# A Helical Minibinder Against a Pyridoxamine 5'-Phosphate Oxidase Family Protein

A lone tryptophan sits among the acidic and aliphatic side chains of a site formed by strands, loops and a helix. The site belongs to the target, a pyridoxamine 5'-phosphate oxidase family protein from *Parenemella sanctibonifatiensis*. All structures and outcomes here come from a structural model and, though plausible, are unverified by experiment.

Target sequence: MSQTHTRAEESGRFEQLPADECWLLLEQSAVARLAYVLAGRLELLPVTFRTYEGDGVRGLVFRTAASTRLAGLVEPTDAVVELDELDPDTATGWSVVARVRTGPAPDGVELPQPWAPGQRDVCIGLQVTSISGRIVSAPQQS

Starting binder: SKKEKIEALIRIMMRRLELAGVDQSSPAFQAALDELRNAAGNPEGMKKAVEKMKKAGLTEDERKKVGRIASKWLKKLLKVV

A model of the two together, with the target as the first chain:
């Protein structure tokens, strides 16, 4: 019956991540979900990415074939990136959401080595305009 | 730097363990965390520290949670090296 000060601990919990820790989690990851609107259609799909940073600008970069709809993101538009790790065994996880402006990849950014010659690939840059993250847990029972 | 990234990853792990309900306050657990920090850049040292952390006088439920979370974090730490 005495459940006074632990009542908040019995509900779901989360903790905000500072921006630097969000970036570290992105650097440790390779795949994110990209959401964007093109021609009035909301699209969502996974992209393999790397982070970049230079001269006060931070973002993500990925490669796509010129024939894909993703290649149209060389034209600037707003988009959202999300990634997470959720573990049902511990009932905890984290998620990071970044709002981005799309465009061509910046010159000189480090890209993953392509399996085929990368000279024909379209490189998309995602300049981050805001980033947030959280560590979450489900309520503890008992 | 690699050391700074490792320290930040350890801090994120510690907050995740706290949210999972793991009591990290015991001297044995804190000693294992310090060993992990001091082993930064040494894969064998980091692995040994994580194994000590799993054995640090925890309840059975806490040991399972530490095992899951710390093993995943060890993989992240090894990628920094």
């Amino acid at each position: 019956m005495s459940q006074t000060h632990t009542r908040a601990e019995e509900s779901g919990r989360f903790e905000q991540l500072p921006a630097d820790e969000c970036w570290l989690l992105l650097e440790q990851s390779a795949v994110a979900r990209l959401a964007y609107v093109l021609a009035g259609r909301l699209e969502l799909l996974p992209v393999t990415f790397r982070t970049y940073e230079g001269d006060g600008v931070r973002g993500l970069v990925f490669r796509t074939a010129a024939s894909t709809r993703l290649a149209g993101l060389v034209e600037p538009t707003d988009a959202v990136v999300e990634l997470d790790e959720l573990d049902p065994d511990t009932a905890t996880g984290w998620s990071v959401v970044a709002r981005v402006r799309t465009g061509p990849a910046p010159d000189g950014v480090e890209l993953p080595q392509p399996w085929a010659p990368g000279q024909r690939d379209v490189c998309i840059g995602l300049q981050v305009t805001s980033i947030s993250g959280r560590i979450v847990s489900a309520p503890q029972q008992s | 730097s690699k050391k700074e990234k490792i320290e930040a990853l350890i801090r994120i792990m510690m907050r995740r363990l706290e949210l999972a309900g793991v009591d990290q306050s015991s001297p044995a657990f804190q000693a294992a965390l310090d060993e992990l920090r001091n082993a930064a850049g040494n894969p064998e040292g980091m692995k040994k520290a994580v194994e000590k952390m799993k054995k640090a006088g925890l309840t059975e439920d806490e040991r399972k949670k530490v095992g899951r979370i710390a093993s995943k974090w060890l993989k992240k730490l090894l990628k920094v090296v």

The 81-residue binder meets the site with its first and fourth helices. Each round alters the parent, meaning the best design so far, and is judged against it.

## 1. K5R

The binder's K5, in the first helix, rests on target L24 and forms a salt bridge with target E27. Here K5R is predicted to keep binding steady. Arginine preserves both contacts, so either long, positive side chain seems to serve. The parent keeps lysine.

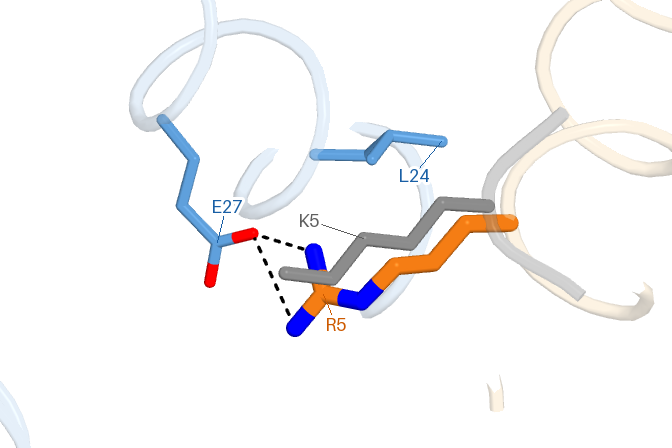
K5R beside target L24 and E27, with the old side chain gray, the new one orange and target residues blue. Only one of the repeated predictions is pictured each time, with dashes for its possible hydrogen bonds; only those that persist from model to model count as bonds in the text.

## 2. L19F

Farther along that helix, L19 lies against the target's strand residues R13 and I135. For L19F, the model expects binding to rise. The ring keeps those partners and adds target F14, E15, V136 and S137. Its broad face probably covers the strands better, outweighing the loss of binder R16's hydrogen bond to the target T92 backbone and binder L9's contact with target Q28. F19 is carried forward.

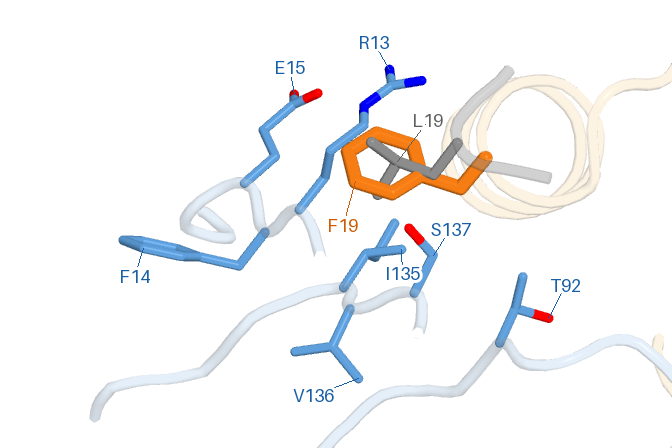
L19F with target R13, F14, E15, T92 and I135 to S137.

## 3. R11A, E18S and F19S

These swaps all shorten first-helix side chains. Binder R11 grazes target E21, E18 grazes target R13, and F19 covers the strand patch. According to the prediction, this variant binds worse than the parent. A11 still brushes E21, S18 has no lasting contact, and S19 trades the ring's packing for hydrogen bonds to target T92 and S137. Losing the ring is a plausible cause, though no swap is isolated.

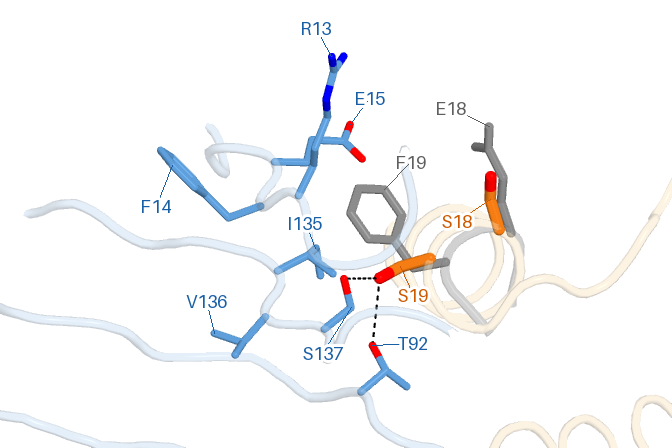
F19S and E18S with target R13, F14, E15, T92 and I135 to S137.

## 4. R15H

The binder's R15, also in the first helix, makes salt bridges with target E15 and E21. The computed effect of R15H is unfavorable. Histidine only leans on E15, and binder K79 loses its hydrogen bond to the target Q28 backbone. The polar, mostly neutral ring may give up charge pairing without supplying enough nonpolar packing in return.

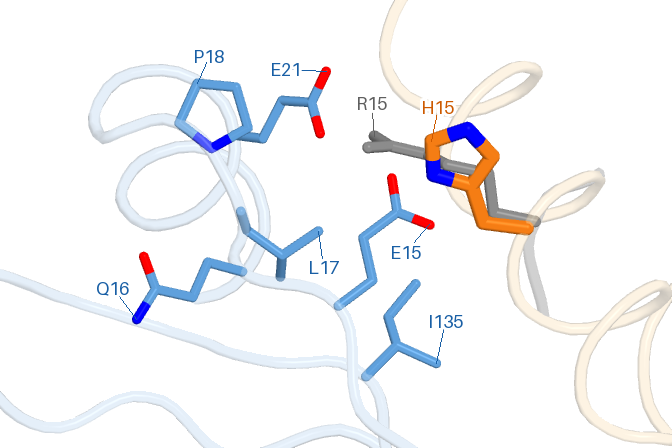
R15H among target E15, L17, P18, E21 and I135.

## 5. A20K

The small binder residue A20, next to F19, just reaches target T90 and T92. Here A20K is predicted to lower binding sharply. The model cannot place this variant with confidence, so no new contacts can be described. There may be too little room for a long side chain.

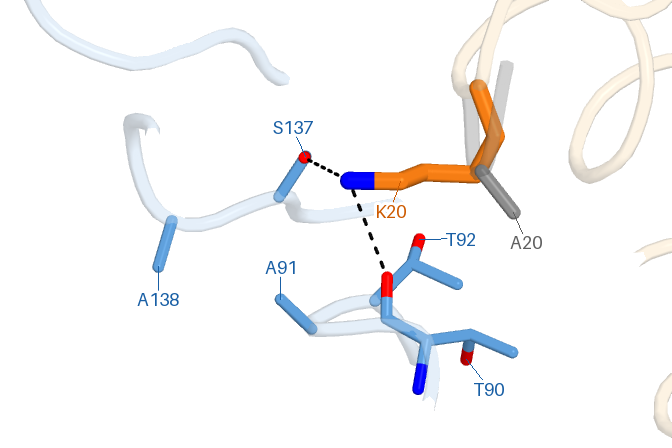
A20K near target T90, A91, T92, S137 and A138.

## 6. K72Y

In the binder's fourth helix, K72 forms a salt bridge with target D87. For K72Y, the model expects binding to fall steeply. Tyrosine hydrogen-bonds to target E85 and W94 and packs against E85, while binder W73 gains contact with target L25. However, the D87 bridge goes, as do binder R16's bridge to E85 and K79's bond to target Q28. A bulky neutral ring probably suits this acidic patch poorly.

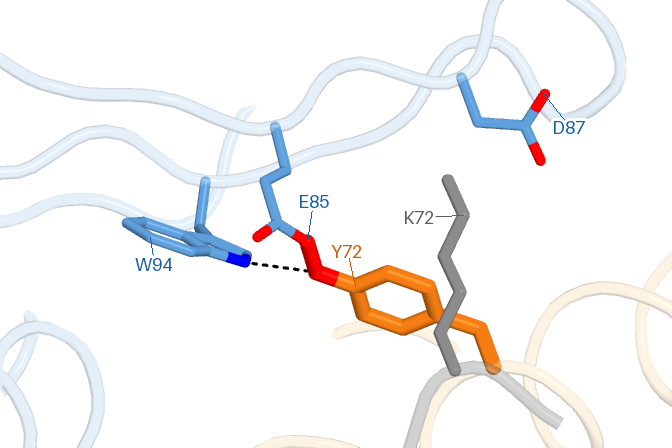
K72Y with target E85, D87 and W94.

## 7. R16N

The binder's R16 pairs with target E85, hydrogen-bonds to target T92 and lies against T92 and G93. According to the prediction, the R16N variant binds better than the parent. Asparagine retains only the T92 hydrogen bond, but binder W73 now packs against target L25 and W94. A smaller, neutral residue may let the fourth helix settle closer, repaying the lost salt bridge. N16 is carried forward.

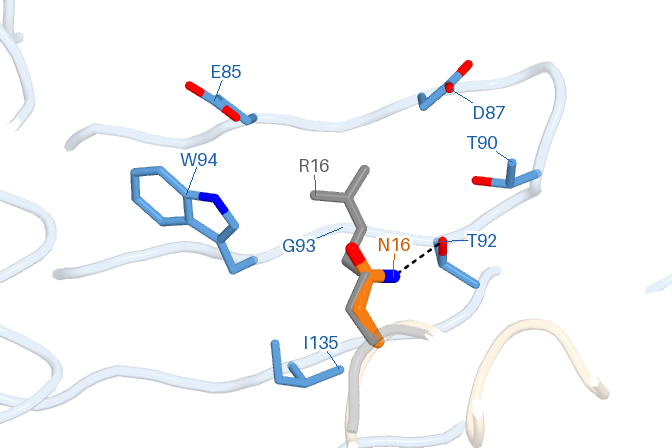
R16N with target E85, D87, T90, T92 to W94 and I135.

## 8. N16Q

The binder's new N16 holds target T92 by a hydrogen bond. Lengthening it with N16Q has essentially no computed effect. Glutamine keeps the bond and adds packing on T92, suggesting that either amide fits. Asparagine stays in the parent.

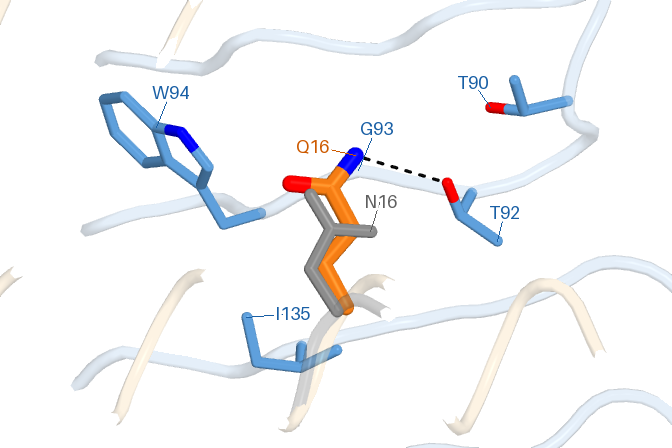
N16Q with target T90, T92 to W94 and I135.

## 9. M46L

M46, in the binder's third helix, makes no lasting contact with the target. Here M46L is predicted to leave binding level. Leucine is equally uninvolved, as one might expect of a conservative swap away from the interface, and is not kept.

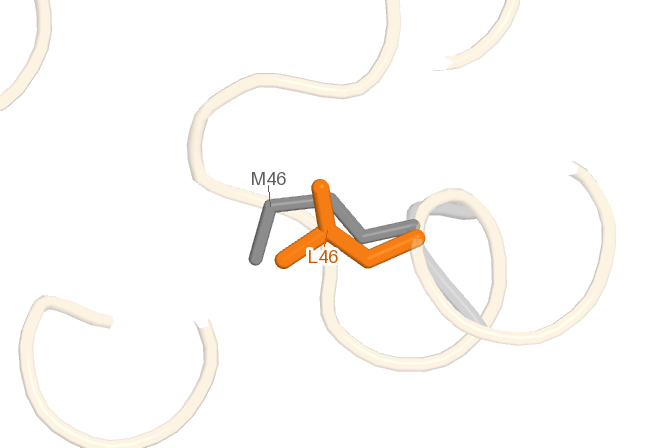
M46L, with no target residue close enough to draw.

## 10. F19P

The binder's F19 spans target R13 to E15 and I135 to S137. For F19P, the model expects binding to fall. Proline touches target T92 and S137, and its backbone hydrogen-bonds to target Q140, while binder N16 loses its bond to T92. Proline probably covers too little of the strands, and it may also distort the helix.

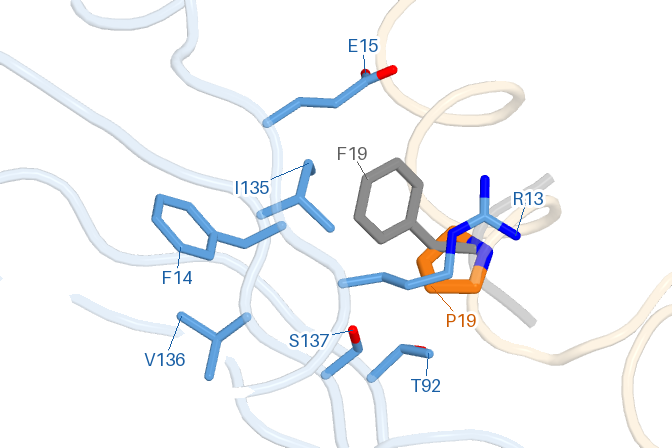
F19P with target R13, F14, E15, T92 and I135 to S137.

## 11. K65H

The binder's K65, in the fourth helix, makes only glancing contact with target T90. According to the prediction, the K65H variant binds much like the parent. Histidine sits more fully against this loop threonine, but the contact appears to add little. Lysine remains.

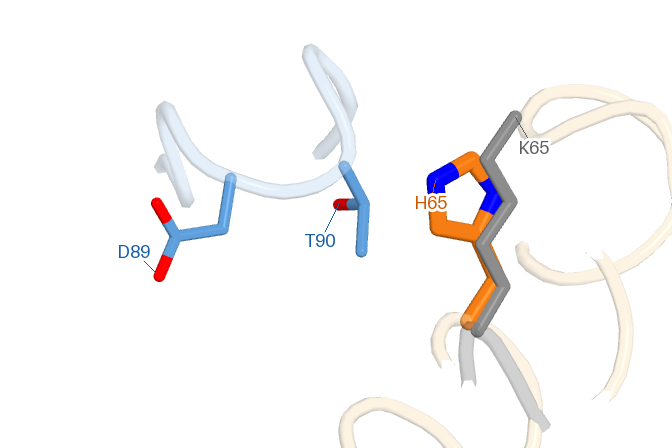
K65H beside target D89 and T90.

## 12. I12H

I12, in the binder's first helix, nestles against target E21, L25 and I135. The computed effect of I12H is strongly unfavorable. Histidine touches target L17 and E21 but loses L25 and I135. A flat, polar ring is probably a poor substitute for a branched hydrocarbon between these nonpolar side chains.

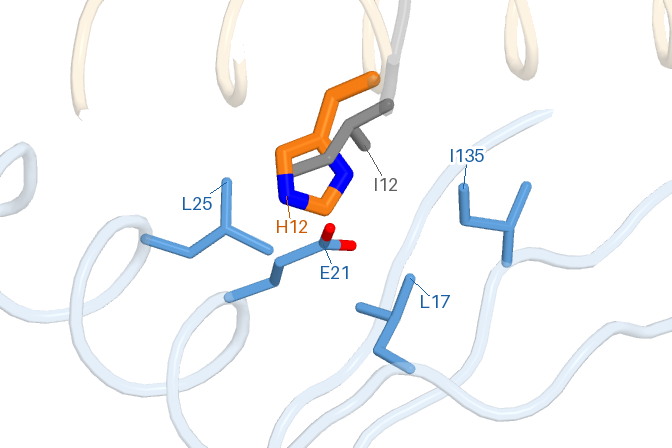
I12H with target L17, E21, L25 and I135.

## 13. A20L

The binder's A20 again starts in light contact with target T90 and T92. Here A20L is predicted to weaken binding greatly. Leucine packs against both threonines, but neighboring binder F19 loses target V136. Since both lysine and leucine fare badly, size is the likely problem: extra bulk may lever the helix away from the strands.

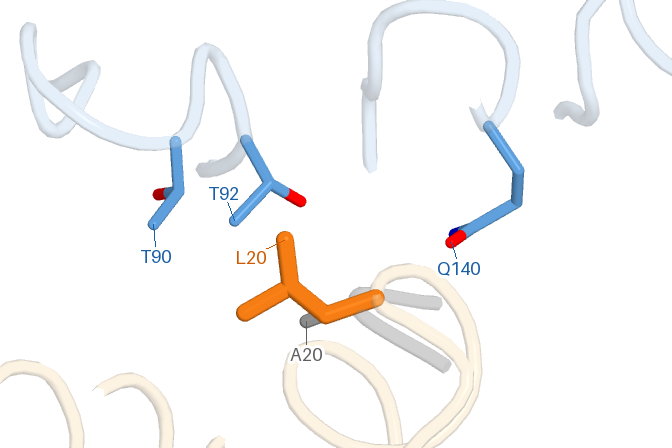
A20L with target T90, T92 and Q140.

## 14. A8S, R15I and N16Q

In the binder's first helix, A8 skims target E21 and L24, R15 packs and pairs with target E15, and N16 hydrogen-bonds to target T92. For these swaps together, the model expects binding to rise.

S8 packs against E21, I15 against E15 and target I135, and Q16 both bonds to and rests on T92. Binder R11 takes over the salt bridge to E15, so isoleucine may add nonpolar contact while that charge stays paired. N16Q alone was neutral, which hints at the other swaps, but neither is tested singly. All three are carried forward.

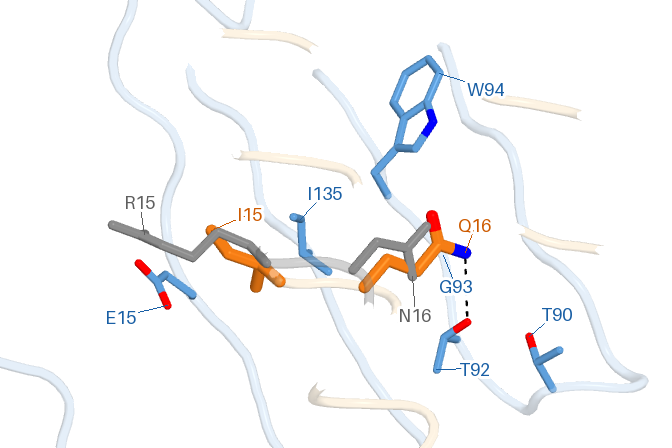
N16Q and R15I with target E15, T90, T92 to W94 and I135.

## 15. M46L, M53L and G57D

The binder's M46 and M53 lie in the third helix and G57 in a loop, none in sustained contact with the target. According to the prediction, this variant binds about as well as the parent. The replacements also stay clear of the target, which probably explains the result, and none is kept.

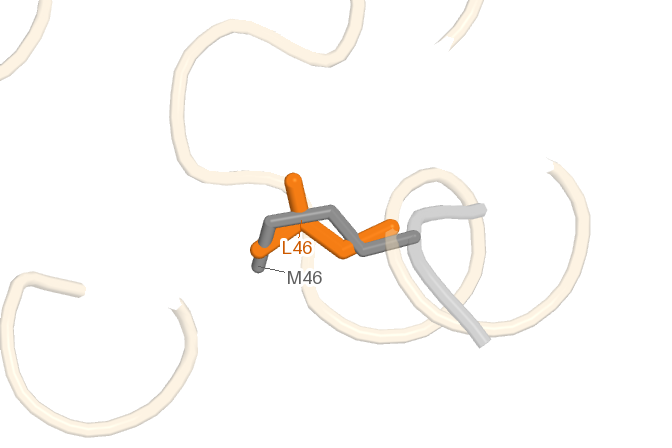
M46L, with no target residue within drawing range.

## 16. K5Y

The binder's K5 still lies on target L24 and pairs with target E27. The computed effect of K5Y is unfavorable. Tyrosine keeps L24 but cannot make the salt bridge. Binder K76 gains contact with target Q28, while binder L9 loses L24 and R11 loses its bridge to target E15. Given that arginine was tolerated, positive charge probably matters here.

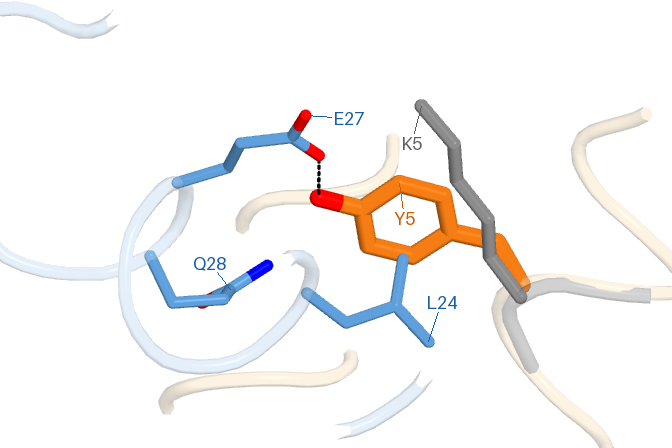
K5Y with target L24, E27 and Q28.

## 17. F19N

The binder's F19 continues to cover the strands around target R13 and I135. Here F19N is predicted to lower binding severely. Asparagine touches only I135. Binder I12 also loses I135, and binder R11 and I15 lose their contacts with target E15. The ring thus seems to seat much of the first helix, a job that a small polar group cannot do.

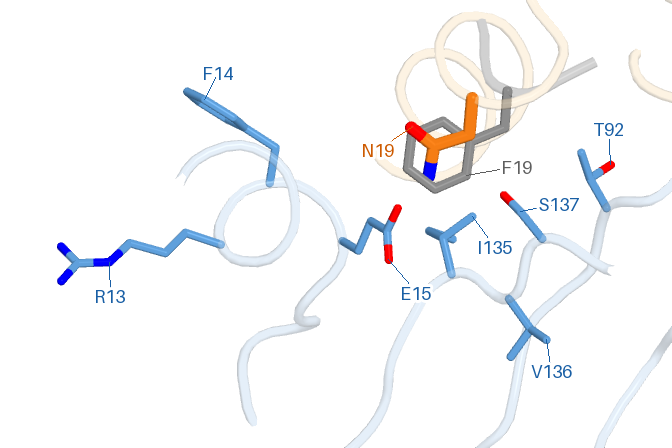
F19N with target R13, F14, E15, T92 and I135 to S137.

## What the target wants

The best design comes from round 14 and differs from the start by A8S, R15I, R16Q and L19F. It is predicted to bind far better than the starting design, with a confidently modelled interface.

Final binder: SKKEKIESLIRIMMIQLEFAGVDQSSPAFQAALDELRNAAGNPEGMKKAVEKMKKAGLTEDERKKVGRIASKWLKKLLKVV

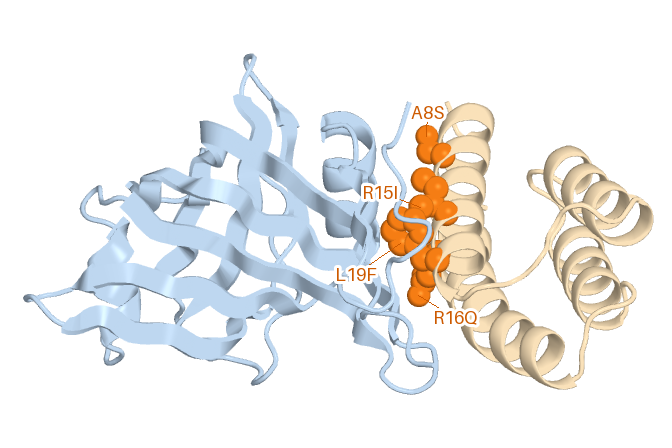
The final complex, with the target pale blue, the binder pale orange and side chains changed from the start as orange spheres.

The predictions favor a nonpolar center on the binder's first helix: an aromatic ring at 19 across the target's strands, and a branched aliphatic residue at 12 against target L17, L25 and I135. Position 16 suits a neutral amide that hydrogen-bonds to target T92. Isoleucine at 15 and serine at 8 are favored only as part of a combination. On the fourth helix, binder W73 rests on target L25 and W94.

Around this center, the model favors positive residues facing the target's acids: lysine or arginine at binder position 5 for E27, R11 for E15 and E21, R68 for D87 and D89, and K76 for E85. Lysine at 72 is also worth keeping, although its bridge to D87 is not evident in the final model.

The predictions argue against enlarging binder A20, putting small polar residues or proline at 19, using histidine at 12 or 15, and placing tyrosine at 5 or 72. The swaps tried at 65 and away from the interface make little computed difference.